# Exploring the interface of a minibinder for glycine cleavage H protein

The starting design was an 81-residue minibinder that rested one helix and a neighbouring strand against its target, the glycine cleavage system H protein from Spirochaetota.

Target sequence: MGSLHFSRDHAWVRIEGSRAVVGISEFARSELGEVSYVELPPAGRRVARGEVVCSIDSLKSASDIYAPLSGTVAEANSRLAGEAGCALVNDDPQGEGWLFALDLEDPSELGELLDPEGYRRYLEEG

Starting design: PPRIERREEGNYVIYTLVGEDYRIVFRQNLRTGESEIVAAYFGGVEIRDSAELQRLLYEYHIHIREVRREMQEYLAAYRRR

Here is the predicted structure of the unmutated complex.
């Protein structure tokens, strides 16, 4: 598996072959607090970079999740279904708690994402 | 179907989602726009167990989103005054 890339909206991306796996960063998870519900996108939906793809509810808020890259939803993480599935997001947001995968429309958009060091610096700016 | 009760308290608004056997209490800060769930009850007893709270929040997420939508509308109207 390759290293993670990050959007300024706190989504992470892991490239797996021709697909991008997407989830929320540990920072986003920490800011949300305890996640209580995840609304996932249907397979086959086309999304543009920056478009709302799904949402996450927590004790503090509901947060929209923005597509970090343009593409078509290949699948959503079926393990997040049901009341117990949110534990994956809460406990392992950058691993087993992934949200959806995209078949990429424009791989050059990866250049707009931050590598881990760039994301760390972005978080420090506040 | 549950109902939403609202009570204004200075710079805060307290919303209570009132279901048949549960209540979920939200507090919205009108100055900052921040809100959070501050209490939940089942059968009149405050839920203190995290797994039980999670089950309630998951079960009624649609209605919780309705409360949050009402909170955003109220805040927008408040800021236009």
């Amino acid at each position: 598996m390759g290293s993670l890339h990050f959007s300024r909206d706190h989504a992470w991306v892991r490239i797996e072959g021709s697909r991008a796996v997407v989830g929320i960063s540990e920072f986003a998870r920490s800011e949300l607090g305890e996640v209580s519900y995840v609304e996932l996108p249907p397979a086959g939906r086309r999304v543009a970079r920056g478009e709302v793809v799904c949402s996450i509810d927590s004790l503090k808020s509901a947060s929209d999740i923005y597509a970090p890259l343009s593409g078509t939803v290949a699948e959503a993480n079926s393990r997040l279904a049901g009341e117990a599935g949110c534990a994956l997001v809460n406990d392992d947001p950058q691993g087993e708690g992934w949200l959806f995968a995209l078949d990429l429309e424009d791989p050059s958009e990866l250049g707009e994402l931050l590598d881990p060091e760039g994301y760390r610096r972005y978080l420090e700016e506040g | 179907p549950p109902r939403i009760e609202r009570r204004e308290e200075g710079n805060y608004v307290i919303y209570t989602l009132v279901g048949e056997d549960y209540r979920i209490v939200f507090r919205q800060n009108l100055r900052t726009g921040e809100s959070e769930i501050v209490a939940a009850y089942f059968g009149g007893v405050e839920i203190r167990d995290s797994a039980e709270l999670q089950r309630l929040l998951y079960e009624y997420h649609i209605h919780i989103r309705e409360v949050r939508r009402e909170m955003q509308e109220y805040l927008a109207a408040y800021r236009r005054r």

All structures and shifts in binding described here came from computation, and none was checked by experiment.

The binder's first helix supplied most of the interface. Its Gln54, Arg55, Leu57, Tyr58 and His61 gathered around target Ser36, Tyr37, Gly82 and Glu83. Further along, Arg65 met two acidic target residues, and Arg68 reached the target's Ser58–Ser61 segment, where a strand ran into a loop. Binder Ile37, on the fourth strand, held that loop through a backbone hydrogen bond.

A script chose the replacements. Each candidate was built from the incumbent, the best design so far, and compared with it.

## 1. R68S

Binder Arg68, which hydrogen-bonded to the backbone of target Ser58, Leu59 and Ser61 and leaned on Ser61, became serine. The candidate ranked far lower, and no reliable bound arrangement emerged. Serine was probably too short to span the distance from helix to loop.

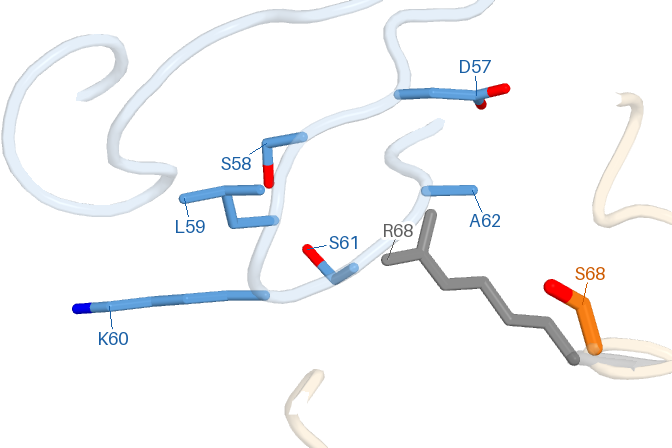
R68S laid onto the incumbent's pose, with the old side chain gray, the new one orange and target Asp57 through Ala62 blue. These views use one predicted model apiece and draw its polar contacts as dashes; the text goes by what most predictions agree on, which may be fewer bonds.

## 2. R68K

Lysine took the place of the same loop-binding arginine, preserving the positive charge. This was predicted to be severely damaging, and the binder could not be placed with confidence. Charge alone apparently did not suffice: lysine lacks arginine's broad, flat end, which can lie against a loop while donating hydrogen bonds.

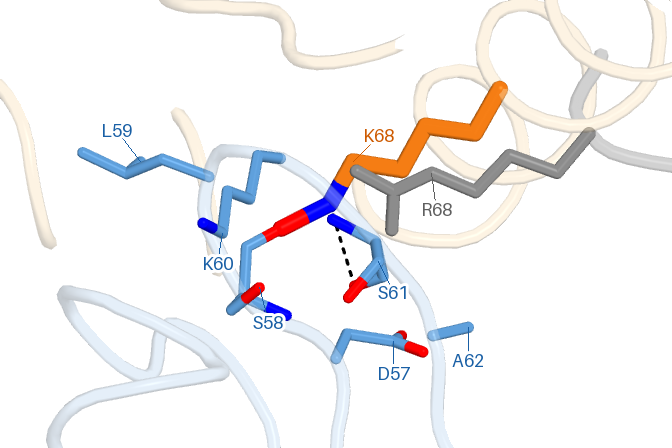
R68K beside target residues Asp57 through Ala62.

## 3. R65Y

Binder Arg65 formed salt bridges with target Glu39 and Asp57 and a hydrogen bond with Ser55. With tyrosine there, the candidate scored far below the incumbent and had no dependable docking position. A neutral ring cannot balance two carboxylates, which likely accounted for the loss.

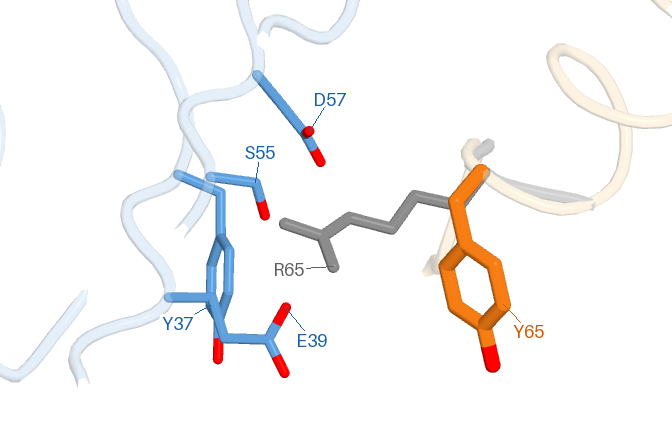
R65Y laid onto the incumbent's pose, near target Tyr37, Glu39, Ser55 and Asp57.

## 4. I37L and R65N

Leucine replaced binder Ile37, whose backbone bonded to target Leu59, and asparagine replaced Arg65, the partner of target Glu39 and Asp57. Together they were predicted to diminish binding sharply. No convincing complex formed. Short, neutral asparagine was a plausible culprit, though the two effects could not be separated.

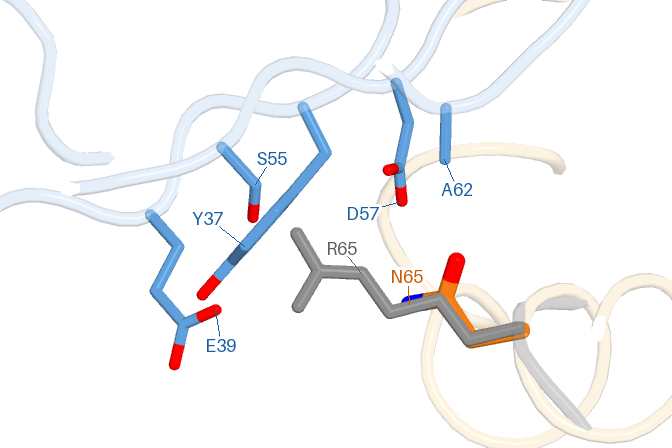
R65N superimposed on the incumbent's pose, with target Glu39, Ser55 and Asp57 among its neighbours.

## 5. R68L

Binder Arg68, with its hydrogen bonds to the target loop, was exchanged for leucine. The candidate ranked lower, though by less than the serine and lysine versions, and its placement was again uncertain. Leucine may have offered some useful bulk, but its side chain had no way to hydrogen-bond to the loop.

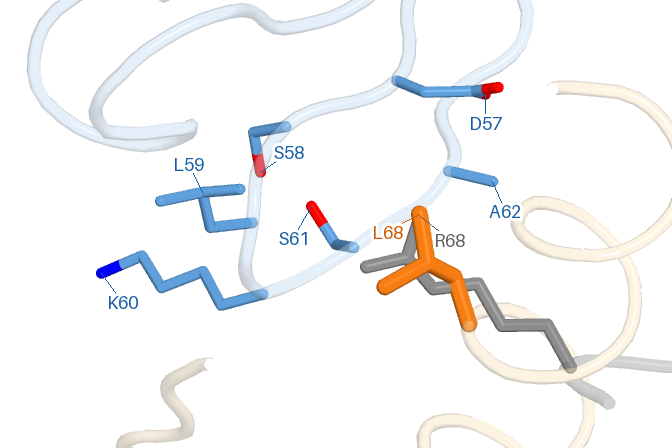
R68L next to the target segment from Asp57 to Ala62.

## 6. Y58K

Binder Tyr58 lay against target Tyr37, Gly82 and Glu83 and hydrogen-bonded to the Gly82 backbone. When it became lysine, the modelled interface deteriorated badly, leaving no trustworthy pose. Any attraction to Glu83 seemingly failed to make up for the ring's broad packing surface.

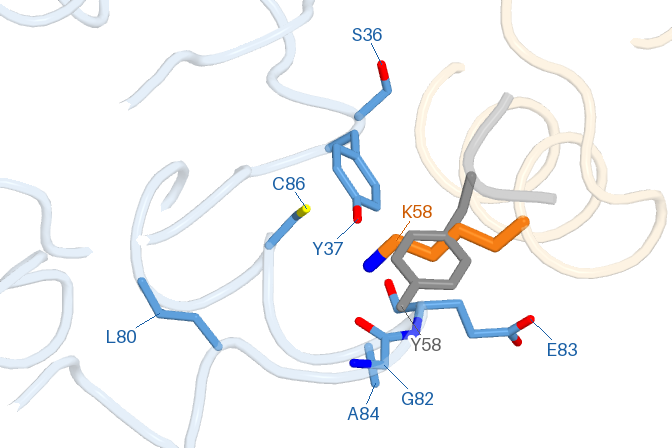
Y58K laid onto the incumbent's pose, among target residues including Tyr37, Gly82 and Glu83.

## 7. H61N

Asparagine replaced binder His61, which both touched and hydrogen-bonded to target Tyr37. The candidate scored below the incumbent. Asn61 still touched Tyr37, but its hydrogen bond went to target Asp57 instead. The histidine ring and its direct bond probably suited the tyrosine better.

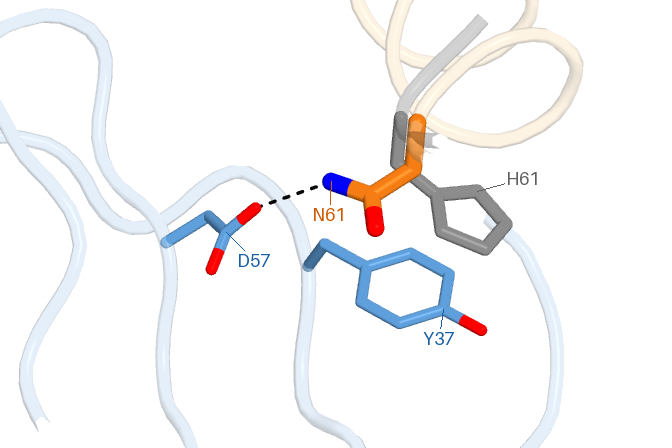
H61N with target Tyr37 and Asp57.

## 8. R68Y

Tyrosine was tried in place of binder Arg68, which bonded to the backbone of target Ser58, Leu59 and Ser61. The replacement was predicted to be advantageous, and this candidate became the incumbent.

Tyr68 kept the backbone hydrogen bonds to Ser58 and Leu59 and lay across target Lys60, Ser61 and Ala62. Taken with the serine, lysine and leucine results, this suggested that the loop favored a long side chain combining a flat surface with a hydrogen-bonding tip. Positive charge appeared dispensable.

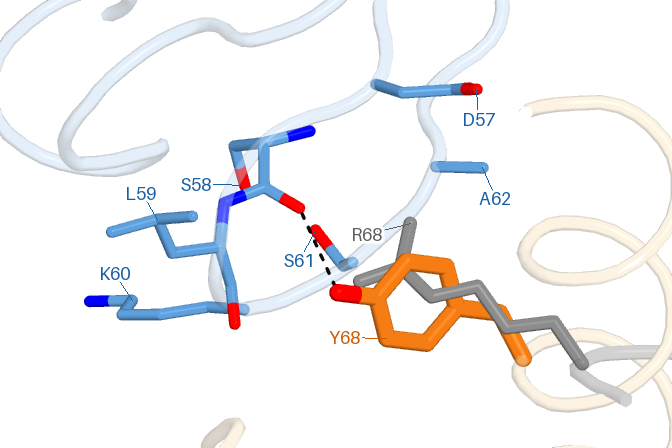
R68Y alongside target Asp57 through Ala62.

## 9. L57T

In the design now carrying Tyr68, binder Leu57, which rested on target Ser36, became threonine. Predicted binding diminished greatly, and the binder found no well-defined position. Threonine is shorter and, being branched close to the backbone, less comfortable in a helix; either property could have contributed.

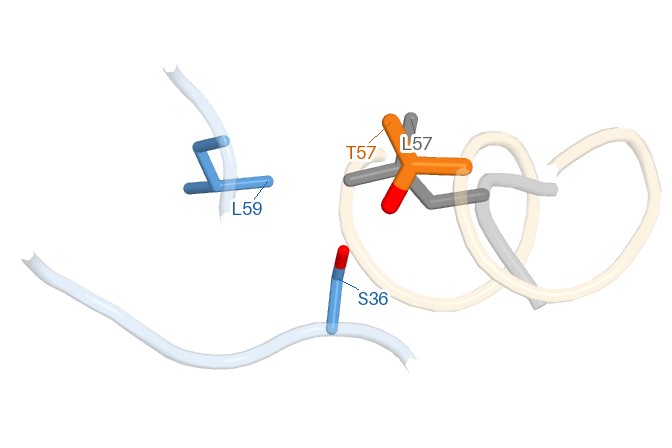
L57T near target Ser36 and Leu59.

## 10. Y58Q

Glutamine replaced binder Tyr58, the ring contacting target Tyr37, Gly82 and Glu83. This candidate ranked far lower and yielded no reliable complex. Glutamine can form hydrogen bonds, as can the lysine tried earlier, so the two results pointed to the aromatic ring's size and shape as the missing ingredient.

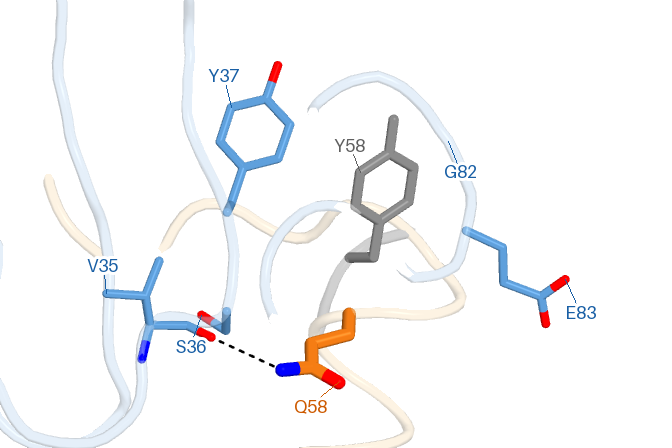
Y58Q with target Val35, Ser36, Tyr37, Gly82 and Glu83.

## 11. R55K

Binder Arg55, which lay against target Glu83, was changed to lysine. The candidate scored above the incumbent and took its place. Lys55 touched the same glutamate and carried the same charge, so the contacts did not explain the gain.

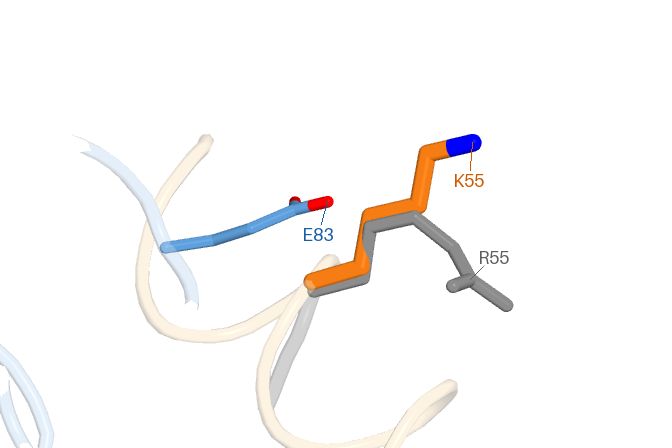
R55K beside target Glu83.

## 12. L57Q and R65K

Binder Leu57, next to target Ser36, became glutamine, while binder Arg65, bonded to target Glu39, Asp57 and Ser55, became lysine. The pair was predicted to be highly damaging, and the bound geometry was left unresolved. Lysine may have been unable to engage all of arginine's partners at once, but losing the nonpolar leucine could have mattered as much.

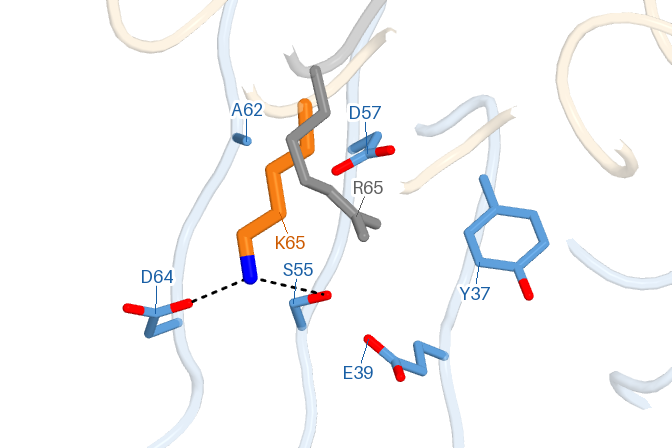
R65K among target residues including Glu39, Ser55 and Asp57.

## 13. Q54H

Binder Gln54 touched target Ser36 and hydrogen-bonded to the backbones of both Ser36 and Glu83. With histidine in its place, the modelled interface deteriorated.

His54 still touched Ser36 and gained packing and a hydrogen bond with target Glu34, but the backbone bonds were gone. So was the link between binder Ile37 and target Leu59. Glutamine's flexible amide was probably better at bridging two separate stretches of target backbone.

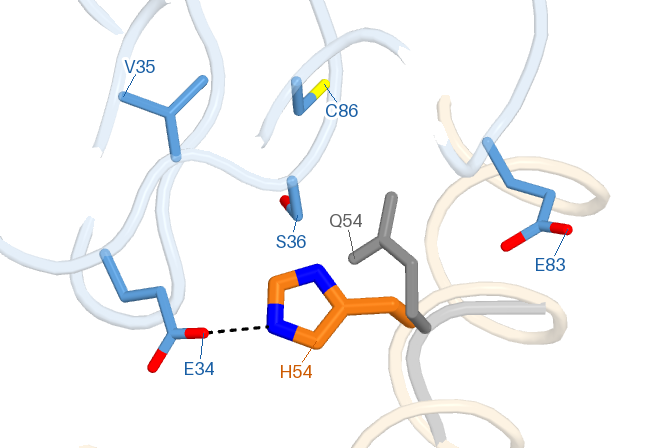
Q54H with target Glu34, Val35, Ser36, Glu83 and Cys86.

## 14. I62L

Binder Ile62, a helix residue with no lasting target contact, became leucine. The replacement was predicted to be tolerated, ranking about level with the incumbent, and was not kept. Leu62 made no lasting contact either, which likely explained the indifference. An added hydrogen bond from binder Tyr68 to the target Ser61 backbone brought no evident benefit.

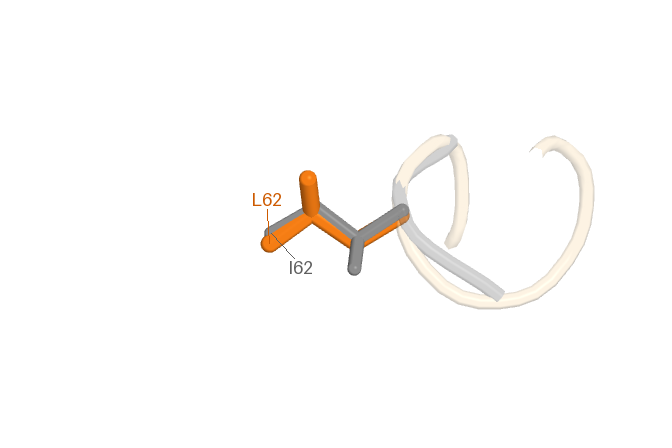
I62L, with no target residue close enough to be drawn.

## 15. S50N

Asparagine replaced binder Ser50, another helix residue without a consistent partner on the target. The ranking was essentially unchanged, and the incumbent stayed.

Asn50 hydrogen-bonded to target Glu34. Binder Gln54 meanwhile traded its bonds with target Ser36 and Glu83 for bonds with Glu34 and the Val35 backbone, and binder Tyr58 lost its bond to target Gly82. Gains and losses may simply have cancelled.

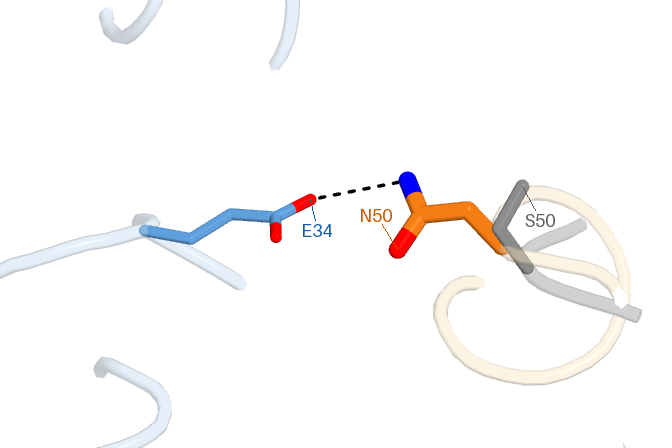
S50N near target Glu34.

## 16. S35Q and K55R

Binder Ser35, a fourth-strand residue that in the incumbent hydrogen-bonded to the target Lys60 backbone, became glutamine. Binder Lys55, against target Glu83, returned to arginine. The combination was predicted to boost binding, and both replacements were carried forward.

Each position kept its partner, so the contacts offered no clear explanation. However, this design differed from candidate 8 only by Gln35 and outranked that candidate's successor, which suggested that glutamine helped. Its longer side chain perhaps reached the loop more comfortably.

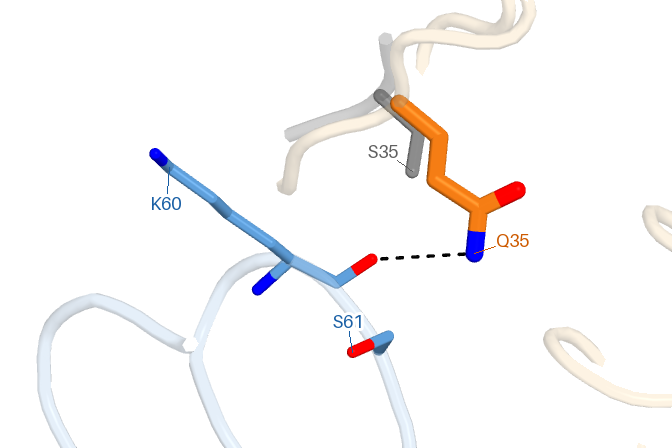
S35Q beside target Lys60 and Ser61.

## 17. H61F

Phenylalanine replaced binder His61, the packing and hydrogen-bonding partner of target Tyr37. The candidate scored far below the incumbent, with no credible docked arrangement. Phenylalanine offered a larger ring without polarity, whereas asparagine had offered polarity without a ring. The site seemed to favor histidine's compact combination of the two.

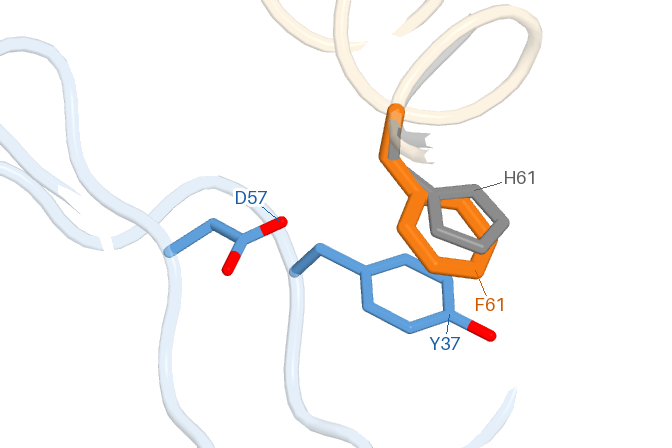
H61F laid onto the incumbent's pose, near target Tyr37 and Asp57.

## 18. Q54R and Y68R

Arginine replaced both binder Gln54, which bridged the backbones of target Ser36 and Glu83, and binder Tyr68, which engaged target Ser58 through Ala62. The modelled interface deteriorated sharply.

Arg54 formed a salt bridge with target Glu34 in place of the backbone bonds, and Arg68 resumed its original contacts. The binder's strand also let go of the loop: Gln35 lost target Lys60, and Ile37 lost both its bond and its packing with target Leu59. Earlier results cast suspicion on both replacements, but their shares could not be assigned.

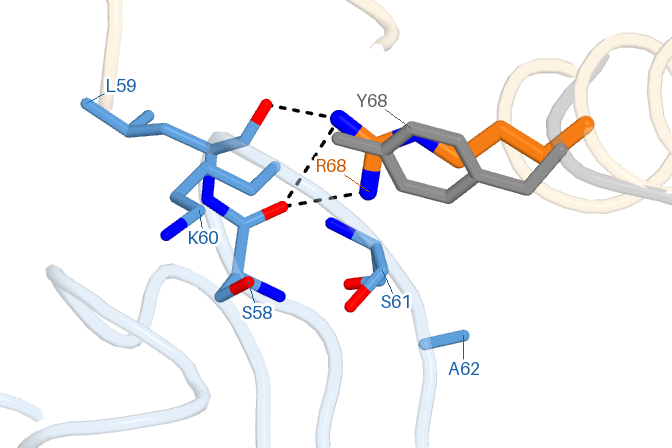
Y68R with target Ser58 through Ala62.

## The final design and what the target wanted

The best design was candidate 16, which ranked far higher than the start and had a confidently predicted interface. Because position 55 had returned to arginine, its only net replacements were S35Q and R68Y, both facing the same target loop.

Final design: PPRIERREEGNYVIYTLVGEDYRIVFRQNLRTGEQEIVAAYFGGVEIRDSAELQRLLYEYHIHIREVYREMQEYLAAYRRR

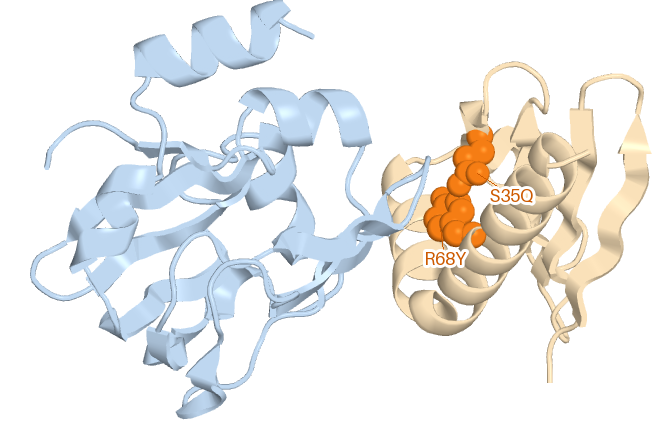
The final complex, with the target pale blue, the binder pale orange and the side chains that differ from the start as orange spheres.

The predictions favored a binder that held the target's Ser58–Ala62 segment from both helix and strand, largely through the target's backbone. Tyrosine at binder position 68 supplied a flat face and a polar tip, glutamine at 35 bonded to target Lys60, and Ile37 paired with and rested against target Leu59.

Along the binder's helix, they favored arginine at 65 for the acidic target pair Glu39 and Asp57, histidine at 61 and tyrosine at 58 around target Tyr37, nonpolar leucine at 57 against target Ser36 and Leu59, and a glutamine amide at 54 to bridge the backbones of target Ser36 and Glu83. Binder position 55 accommodated either arginine or lysine, and positions 50 and 62 each tolerated the conservative replacement tried.

The predictions argued against short, purely nonpolar or lysine side chains at 68, removing the ring at 58, shortening 57, or giving up His61 or Arg65. They also disfavored candidates that traded Gln54's backbone bonds for a bulkier side chain turned toward target Glu34, even when a new salt bridge came with it.